# Shaping a nanobody against a sigma-70 region 2 protein

A tryptophan, with its broad two-ring side chain, lies among hydrophobic and acidic neighbours on a largely helical surface of our target, an RNA polymerase sigma-70 region 2 domain-containing protein from Enterococcaceae.

Target sequence: MTDEEYLIGLLNRDEEILSELMDTYMKLLWAVGSKYLNHQQGVTIQDIEELVSDVFIRLWKNPKGFNPSKGSLKTYLCMMTRSMALNKMKQTSKDVTVELDDSIKATLTKEESSMDWQSFYQAVMTLEEPTREIIIKRYFYEMKPKEIQEKTGYDSKLIDNKLYQGKKKLQKQFRELGGEIG

Starting nanobody (VHH): EVQLVESGGGLVQPGGSLRLSCAASGFSLRYGYGIHWVRRAPGKGEELVARIYAAFDSTYYADSVKGRFTISADISKNTAYLQMNSLRVEDTAVYYCARSFPGSRRPGSLGGLDHWGQGTLVTVSS

Computed backbone of the complex, before any changes:
Amino acid sequence: MTDEEYLIGLLNRDEEILSELMDTYMKLLWAVGSKYLNHQQGVTIQDIEELVSDVFIRLWKNPKGFNPSKGSLKTYLCMMTRSMALNKMKQTSKDVTVELDDSIKATLTKEESSMDWQSFYQAVMTLEEPTREIIIKRYFYEMKPKEIQEKTGYDSKLIDNKLYQGKKKLQKQFRELGGEIG
Amino acid sequence: EVQLVESGGGLVQPGGSLRLSCAASGFSLRYGYGIHWVRRAPGKGEELVARIYAAFDSTYYADSVKGRFTISADISKNTAYLQMNSLRVEDTAVYYCARSFPGSRRPGSLGGLDHWGQGTLVTVSS
Repeated sequence: MTDEEYLIGLLNRDEEILSELMDTYMKLLWAVGSKYLNHQQGVTIQDIEELVSDVFIRLWKNPKGFNPSKGSLKTYLCMMTRSMALNKMKQTSKDVTVELDDSIKATLTKEESSMDWQSFYQAVMTLEEPTREIIIKRYFYEMKPKEIQEKTGYDSKLIDNKLYQGKKKLQKQFRELGGEIG
Repeated sequence: EVQLVESGGGLVQPGGSLRLSCAASGFSLRYGYGIHWVRRAPGKGEELVARIYAAFDSTYYADSVKGRFTISADISKNTAYLQMNSLRVEDTAVYYCARSFPGSRRPGSLGGLDHWGQGTLVTVSS
């Protein structure tokens, strides 16, 4: 099923399309979410389930946030999952030293105003190839540079150079957007 | 701990109405968990009556209850409801609520129910 067919089905509230989309991407998004959340003490299987399910809920409630002419649905979902996992980690680290009730409310508010990950997605999609491909594989598919070399055939010097240049361009765009730098 | 507690069962005459409640704890309906109403009549197996994935605004009804039963949820109270109207003698059963995680589940499937309530008896008779 093409990304455009997925989008059309979601816009039509087609639950069979939602089920197929979840079948296709659940394992991948679980792997992405697990990589970030499992670095924290006390993360449970339920935490990962809730993260991944929240990604699908956001797509279901706002399918127009995805544009198939600007990038693949796979990339969109991986970027959303990573961004939500990082935000959950960032909130937990800071809010553990603060009151827990406030962190839960702040997390829910941020979920409604999750424009940061969409801005980051758009910035990545403006990158030129091969920088865009290398950045996506490194940061959203969680591939190490050696894995990228094996998959793409690019040499390690090119990969390292494009990761550096891509990171600098994204950092510049985040400063221009007023985004937070980690 | 995940818990589901049913209430609202009882004795009712044919044509009457009952409202069942399923109070959930240990997880939130705001996420993609499903709540299923399953009934077991004497001498019969389990039948999925209705289910709701509240976060997706997604419902399913068995053909035997379409038009008579309505499933709903109140996320703020973490509770699902089954409004049963125009009750018939064949609706007599023990009604259970059960939870599923939103995976590759097809409408009408009983697969993947991982937590069950204790059940509430509905008796429809004169």

Every structure and binding outcome here is computed rather than measured. Numbering runs sequentially along each chain, not by an antibody scheme. Each trial alters the working design, the best binder so far, and is compared with it.

## Trial 1: S58R

Would S58R make a stronger or a weaker candidate?

Result: Neither; it is predicted to be about equivalent. In CDR2, binder S58 hydrogen-bonds to target E15. Arginine instead forms a salt bridge with E15 and rests against target W60, but the added contact brings no evident gain. Serine stays.

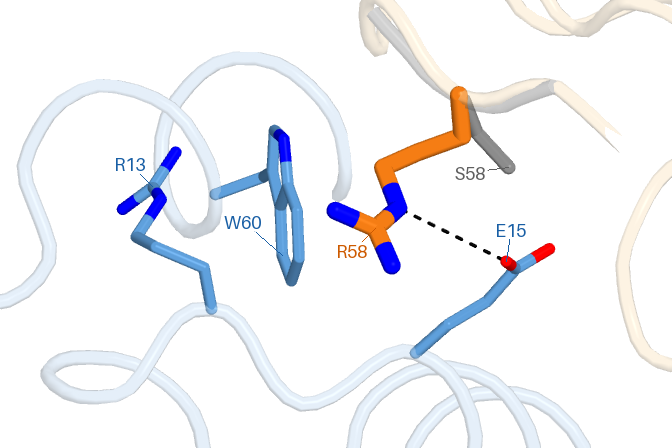
S58R beside target R13, E15 and W60, with the old side chain gray, the new one orange and target residues blue. Here and below, any dashes link polar atoms that lie close in one sampled model; the text follows the consensus of the predictions, so the two can differ.

## Trial 2: F56R

How does F56R affect binding?

Result: Unfavourably; predicted binding suffers. Binder F56, in CDR2, nestles against target L18, F56, I57 and W60, with a backbone hydrogen bond to W60. The arginine variant cannot be placed reliably, plausibly because a charge suits this hydrophobic patch poorly.

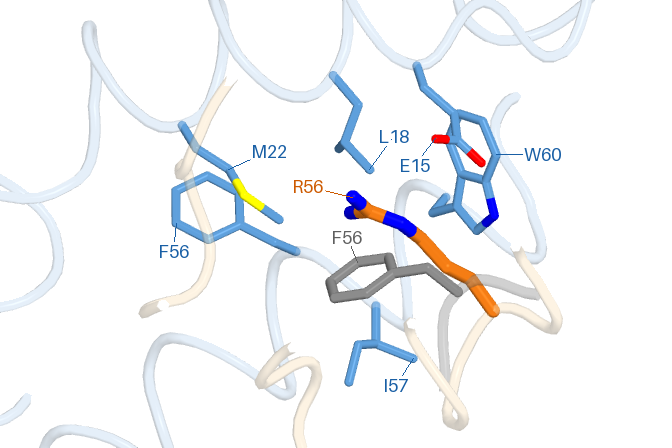
F56R near target L18, F56, I57 and W60.

## Trial 3: R105K

If we introduce R105K, does binding go down?

Result: No, it is expected to hold steady. Both residues at this CDR3 position make a backbone hydrogen bond to target S19, and both are positive, which may explain the tolerance. The working design keeps arginine.

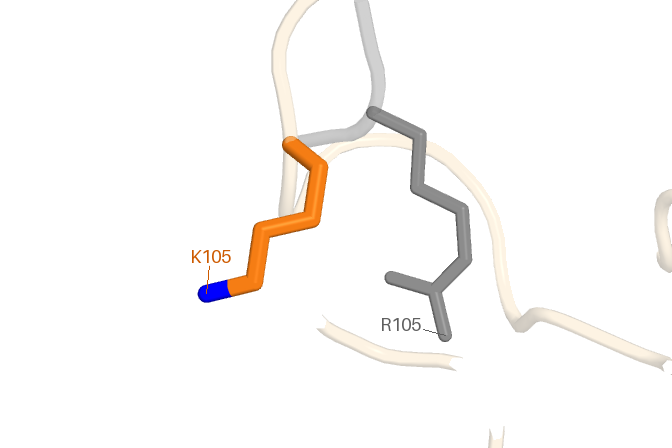
R105K, with no target residue near enough to draw.

## Trial 4: F56M

Is the F56M variant a stronger or weaker binder than the working design?

Result: Weaker, as modelled. Phenylalanine's fit against target L18, F56, I57 and W60 gives way to an uncertain placement of the binder. Methionine is hydrophobic but flexible, so hydrophobicity alone seems insufficient.

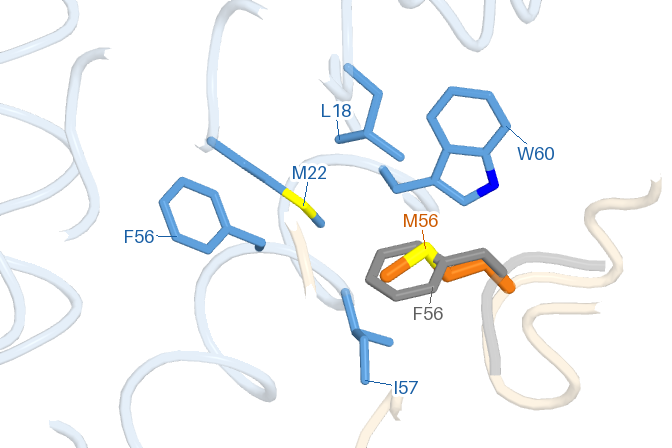
F56M among target L18, M22, F56, I57 and W60.

## Trial 5: F56T

Would F56T strengthen or weaken the candidate?

Result: It is predicted to weaken it greatly. No dependable binding arrangement emerges. Short, polar threonine probably cannot cover the hydrophobic patch that the ring spans.

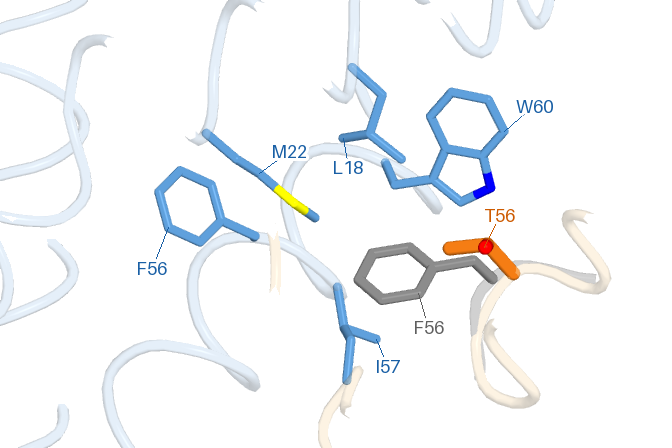
F56T facing target L18, M22, F56, I57 and W60.

## Trial 6: S104H

What is the effect of S104H on binding?

Result: Favourable; computed binding improves. Neither serine nor histidine at this CDR3 position touches the target consistently, so direct contacts do not explain the gain. S104H enters the working design.

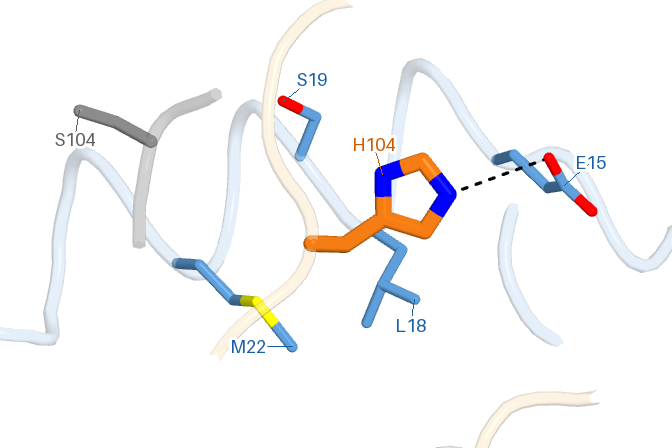
S104H near target E15, L18, S19 and M22, with the old binder laid onto the new pose.

## Trial 7: F56N

If we introduce F56N, does binding drop?

Result: Yes, predicted binding drops steeply. In the working design, binder F56 now reaches target M22 as well as its earlier partners. With asparagine the complex has no clear arrangement, suggesting that a small polar amide cannot replace that nonpolar contact.

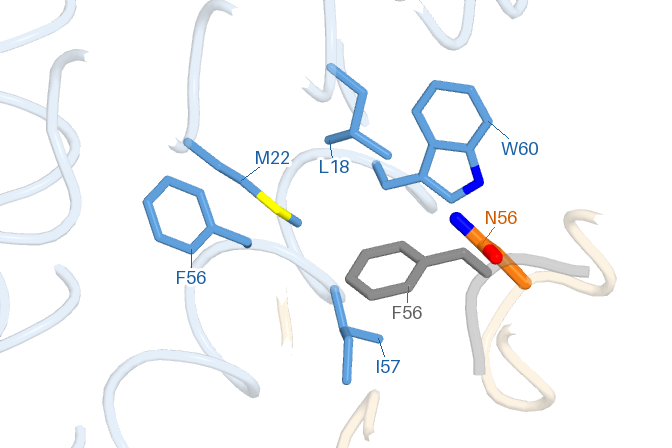
The F56N variant laid onto the earlier pose, beside target L18, M22, F56, I57 and W60.

## Trial 8: S58N

Is the S58N variant stronger or weaker than the working design?

Result: Much weaker, by prediction. Serine hydrogen-bonds to target E15, whereas the asparagine variant cannot be positioned with confidence. Size alone is an unlikely cause, since the larger arginine is tolerated in the starting design. Perhaps asparagine has the wrong geometry to engage E15.

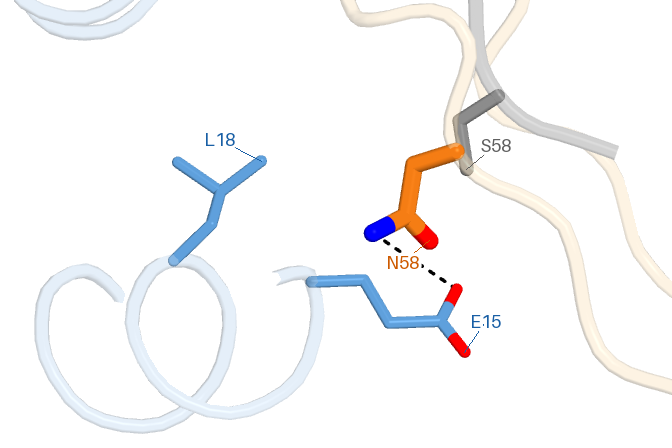
S58N beside target E15 and L18.

## Trial 9: Y31S

Would Y31S give a stronger or a weaker candidate?

Result: A far weaker one, the prediction suggests. Binder Y31, in CDR1, lies against target E50 and D54 and makes a backbone hydrogen bond to target S53. Serine leaves the binding arrangement unresolved, probably because the ring's broad packing surface is gone.

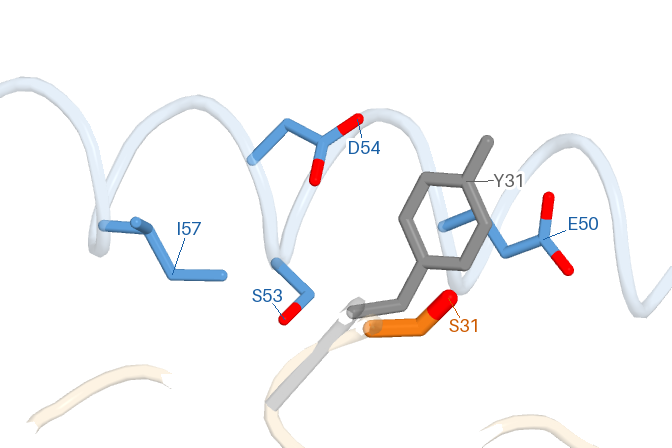
Y31S near target E50, S53, D54 and I57.

## Trial 10: F56A

What does F56A do to binding?

Result: Modelled binding suffers badly. Alanine removes the ring that contacts target L18, M22, F56, I57 and W60, and no trustworthy pose remains. A methyl group presumably leaves the patch uncovered.

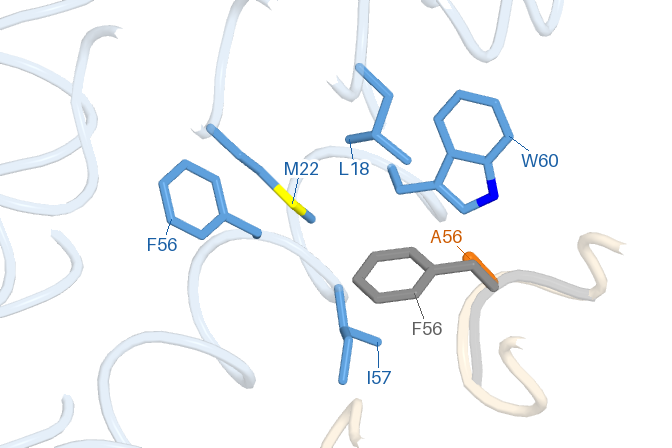
The F56A variant laid onto the earlier pose, beside target L18, M22, F56, I57 and W60.

## Trial 11: F56M

If we introduce F56M with binder H104 now present, does binding go down?

Result: Yes, it is predicted to fall sharply. Replacing the ring on the hydrophobic patch again leaves the binder's position uncertain. The CDR3 histidine apparently does not compensate.

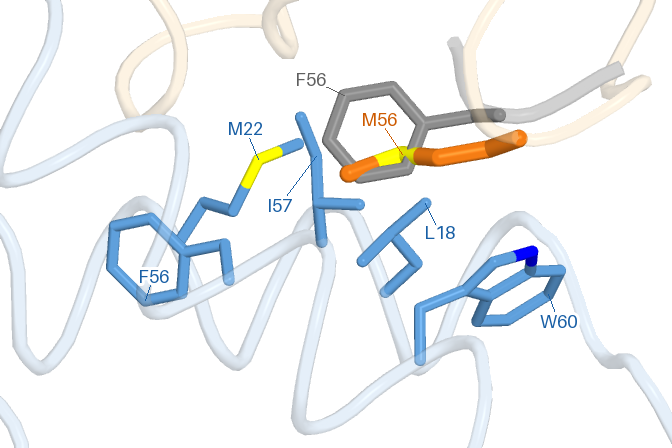
F56M beside target L18, M22, F56, I57 and W60.

## Trial 12: G32S, Y33H and R51N

Is a variant combining G32S, Y33H and R51N stronger or weaker than the working design?

Result: Far weaker, as computed. In CDR1, binder G32 only grazes target S53 and I57, while serine contacts both and hydrogen-bonds to S53. Y33H moves that position's packing and hydrogen bond from target E50 to E49. In CDR2, R51N gives up a faint contact with target E15.

Elsewhere, binder R99 gains a salt bridge with target E49, and binder P102 meets target M26. However, binder G26 loses its backbone hydrogen bond to target Q46, and binder F56 loses both its contact with target M22 and its backbone bond to W60. These losses may outweigh the gains, but no single substitution can be blamed. None is kept.

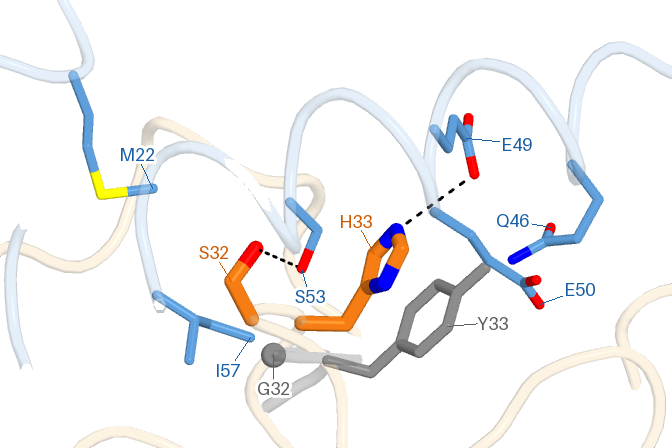
Y33H and G32S near target E49, E50, S53 and I57.

## Trial 13: P102F, G103S and H104S

How do P102F, G103S and H104S together change the candidate?

Result: They are predicted to strengthen it. In CDR3, binder P102 sits against target E49, whereas phenylalanine reaches target M22. G103S gives up glancing contacts with target M22 and M26, and the restored S104 brushes target S19 and D23, where histidine has no lasting contact.

Binder Y33 loses its hydrogen bond to target E50, and binder R106 its salt bridge with target D23. New hydrophobic packing may compensate, though the trial isolates no substitution. All three are carried forward.

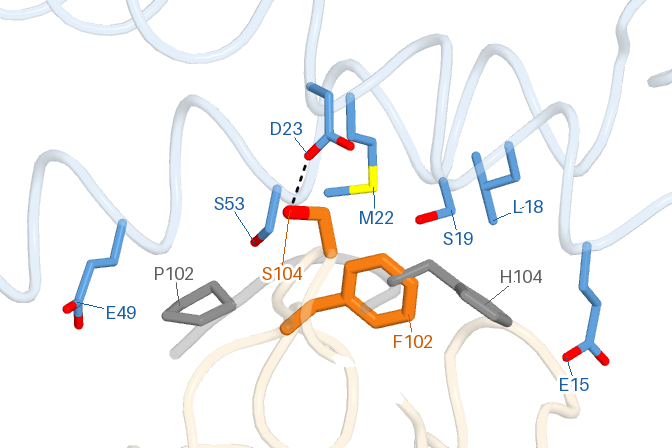
P102F and H104S near target S19, M22, D23 and E49.

## Trial 14: F102M

What effect does F102M have on binding?

Result: A favourable one; predicted binding improves. Binder F102 contacts only target M22, while methionine reaches target M22, M26, S53 and F56. Its flexible chain probably follows this mostly nonpolar surface better than a rigid ring. M102 joins the working design.

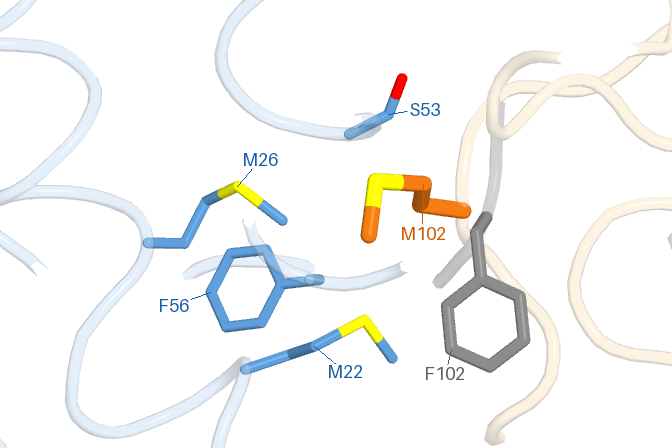
F102M among target M22, M26, S53 and F56, with the old binder laid onto the new pose.

## Trial 15: F101K

If we introduce F101K, does binding go down?

Result: Yes, it is expected to drop. Binder F101, in CDR3, rests against target E49, S53 and Y121. Lysine keeps only E49, adding a salt bridge, and the binder shifts. Binder Y33 switches from target E49 to E50, and binder M102 picks up target V52. The charge pair apparently does not repay the lost aromatic packing, and F101 stays.

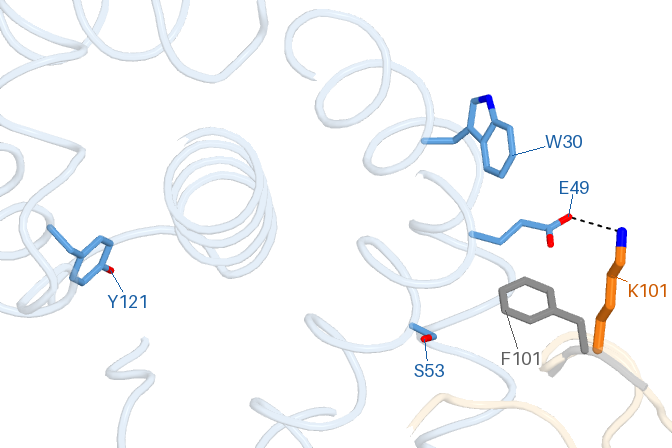
F101K beside target W30, E49, S53 and Y121.

## Trial 16: F56V

Is the F56V variant a stronger or weaker binder than the working design?

Result: Much weaker, as modelled. Valine still touches target W60 but loses the backbone hydrogen bond and the contacts with target L18, F56 and I57, and the binder moves. It is hydrophobic but probably too short to span the patch.

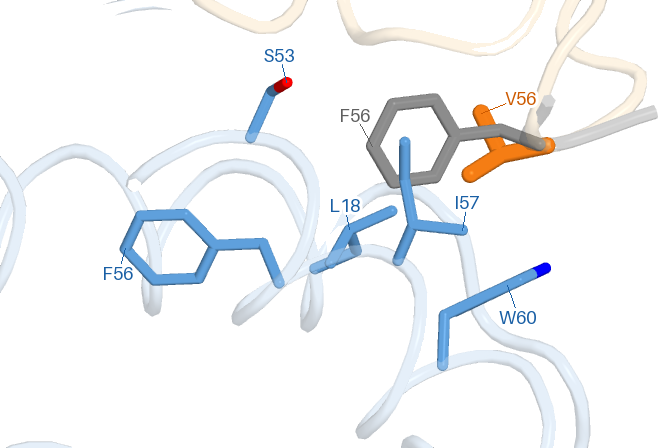
F56V near target L18, S53, F56, I57 and W60.

## The final design

The best design overall comes from trial 14: EVQLVESGGGLVQPGGSLRLSCAASGFSLRYGYGIHWVRRAPGKGEELVARIYAAFDSTYYADSVKGRFTISADISKNTAYLQMNSLRVEDTAVYYCARSFMSSRRPGSLGGLDHWGQGTLVTVSS

It differs from the start by P102M and G103S, since S104H is reversed along the way. It is predicted to be a far better binder than the start, with a confidently modelled interface.

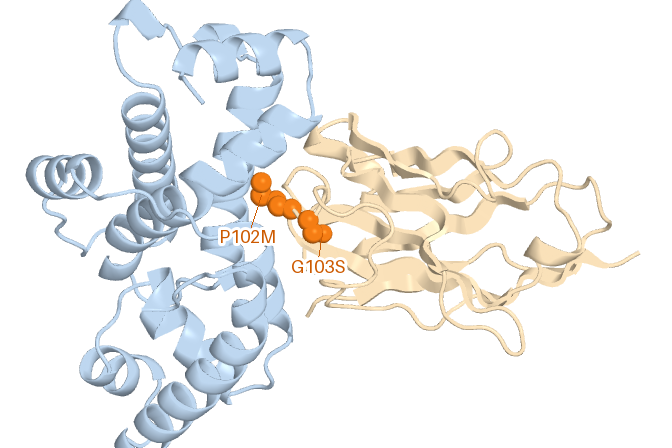
The final complex, with the target pale blue, the binder pale orange and side chains that differ from the start as orange spheres.

## What this target wants

The predictions favour phenylalanine at binder position 56, covering target L18, F56, I57 and W60. Every replacement tried fares worse, though none is aromatic. They also favour rings at binder Y31, against target E50 and D54, and binder F101, against target E49, S53 and Y121. At binder position 102, flexible methionine is preferred over phenylalanine.

Around this core, serine or arginine at binder position 58 suits target E15. Binder G26 and G32 make backbone hydrogen bonds to target Q46 and S53, and binder Y33 bonds to target E49. Binder R105 ends up pairing with target D23 and D116; lysine is tolerated there in the starting design.

The predictions argue against asparagine at binder position 58, and against exchanging the interface rings for small, polar or charged side chains, even when a new salt bridge forms.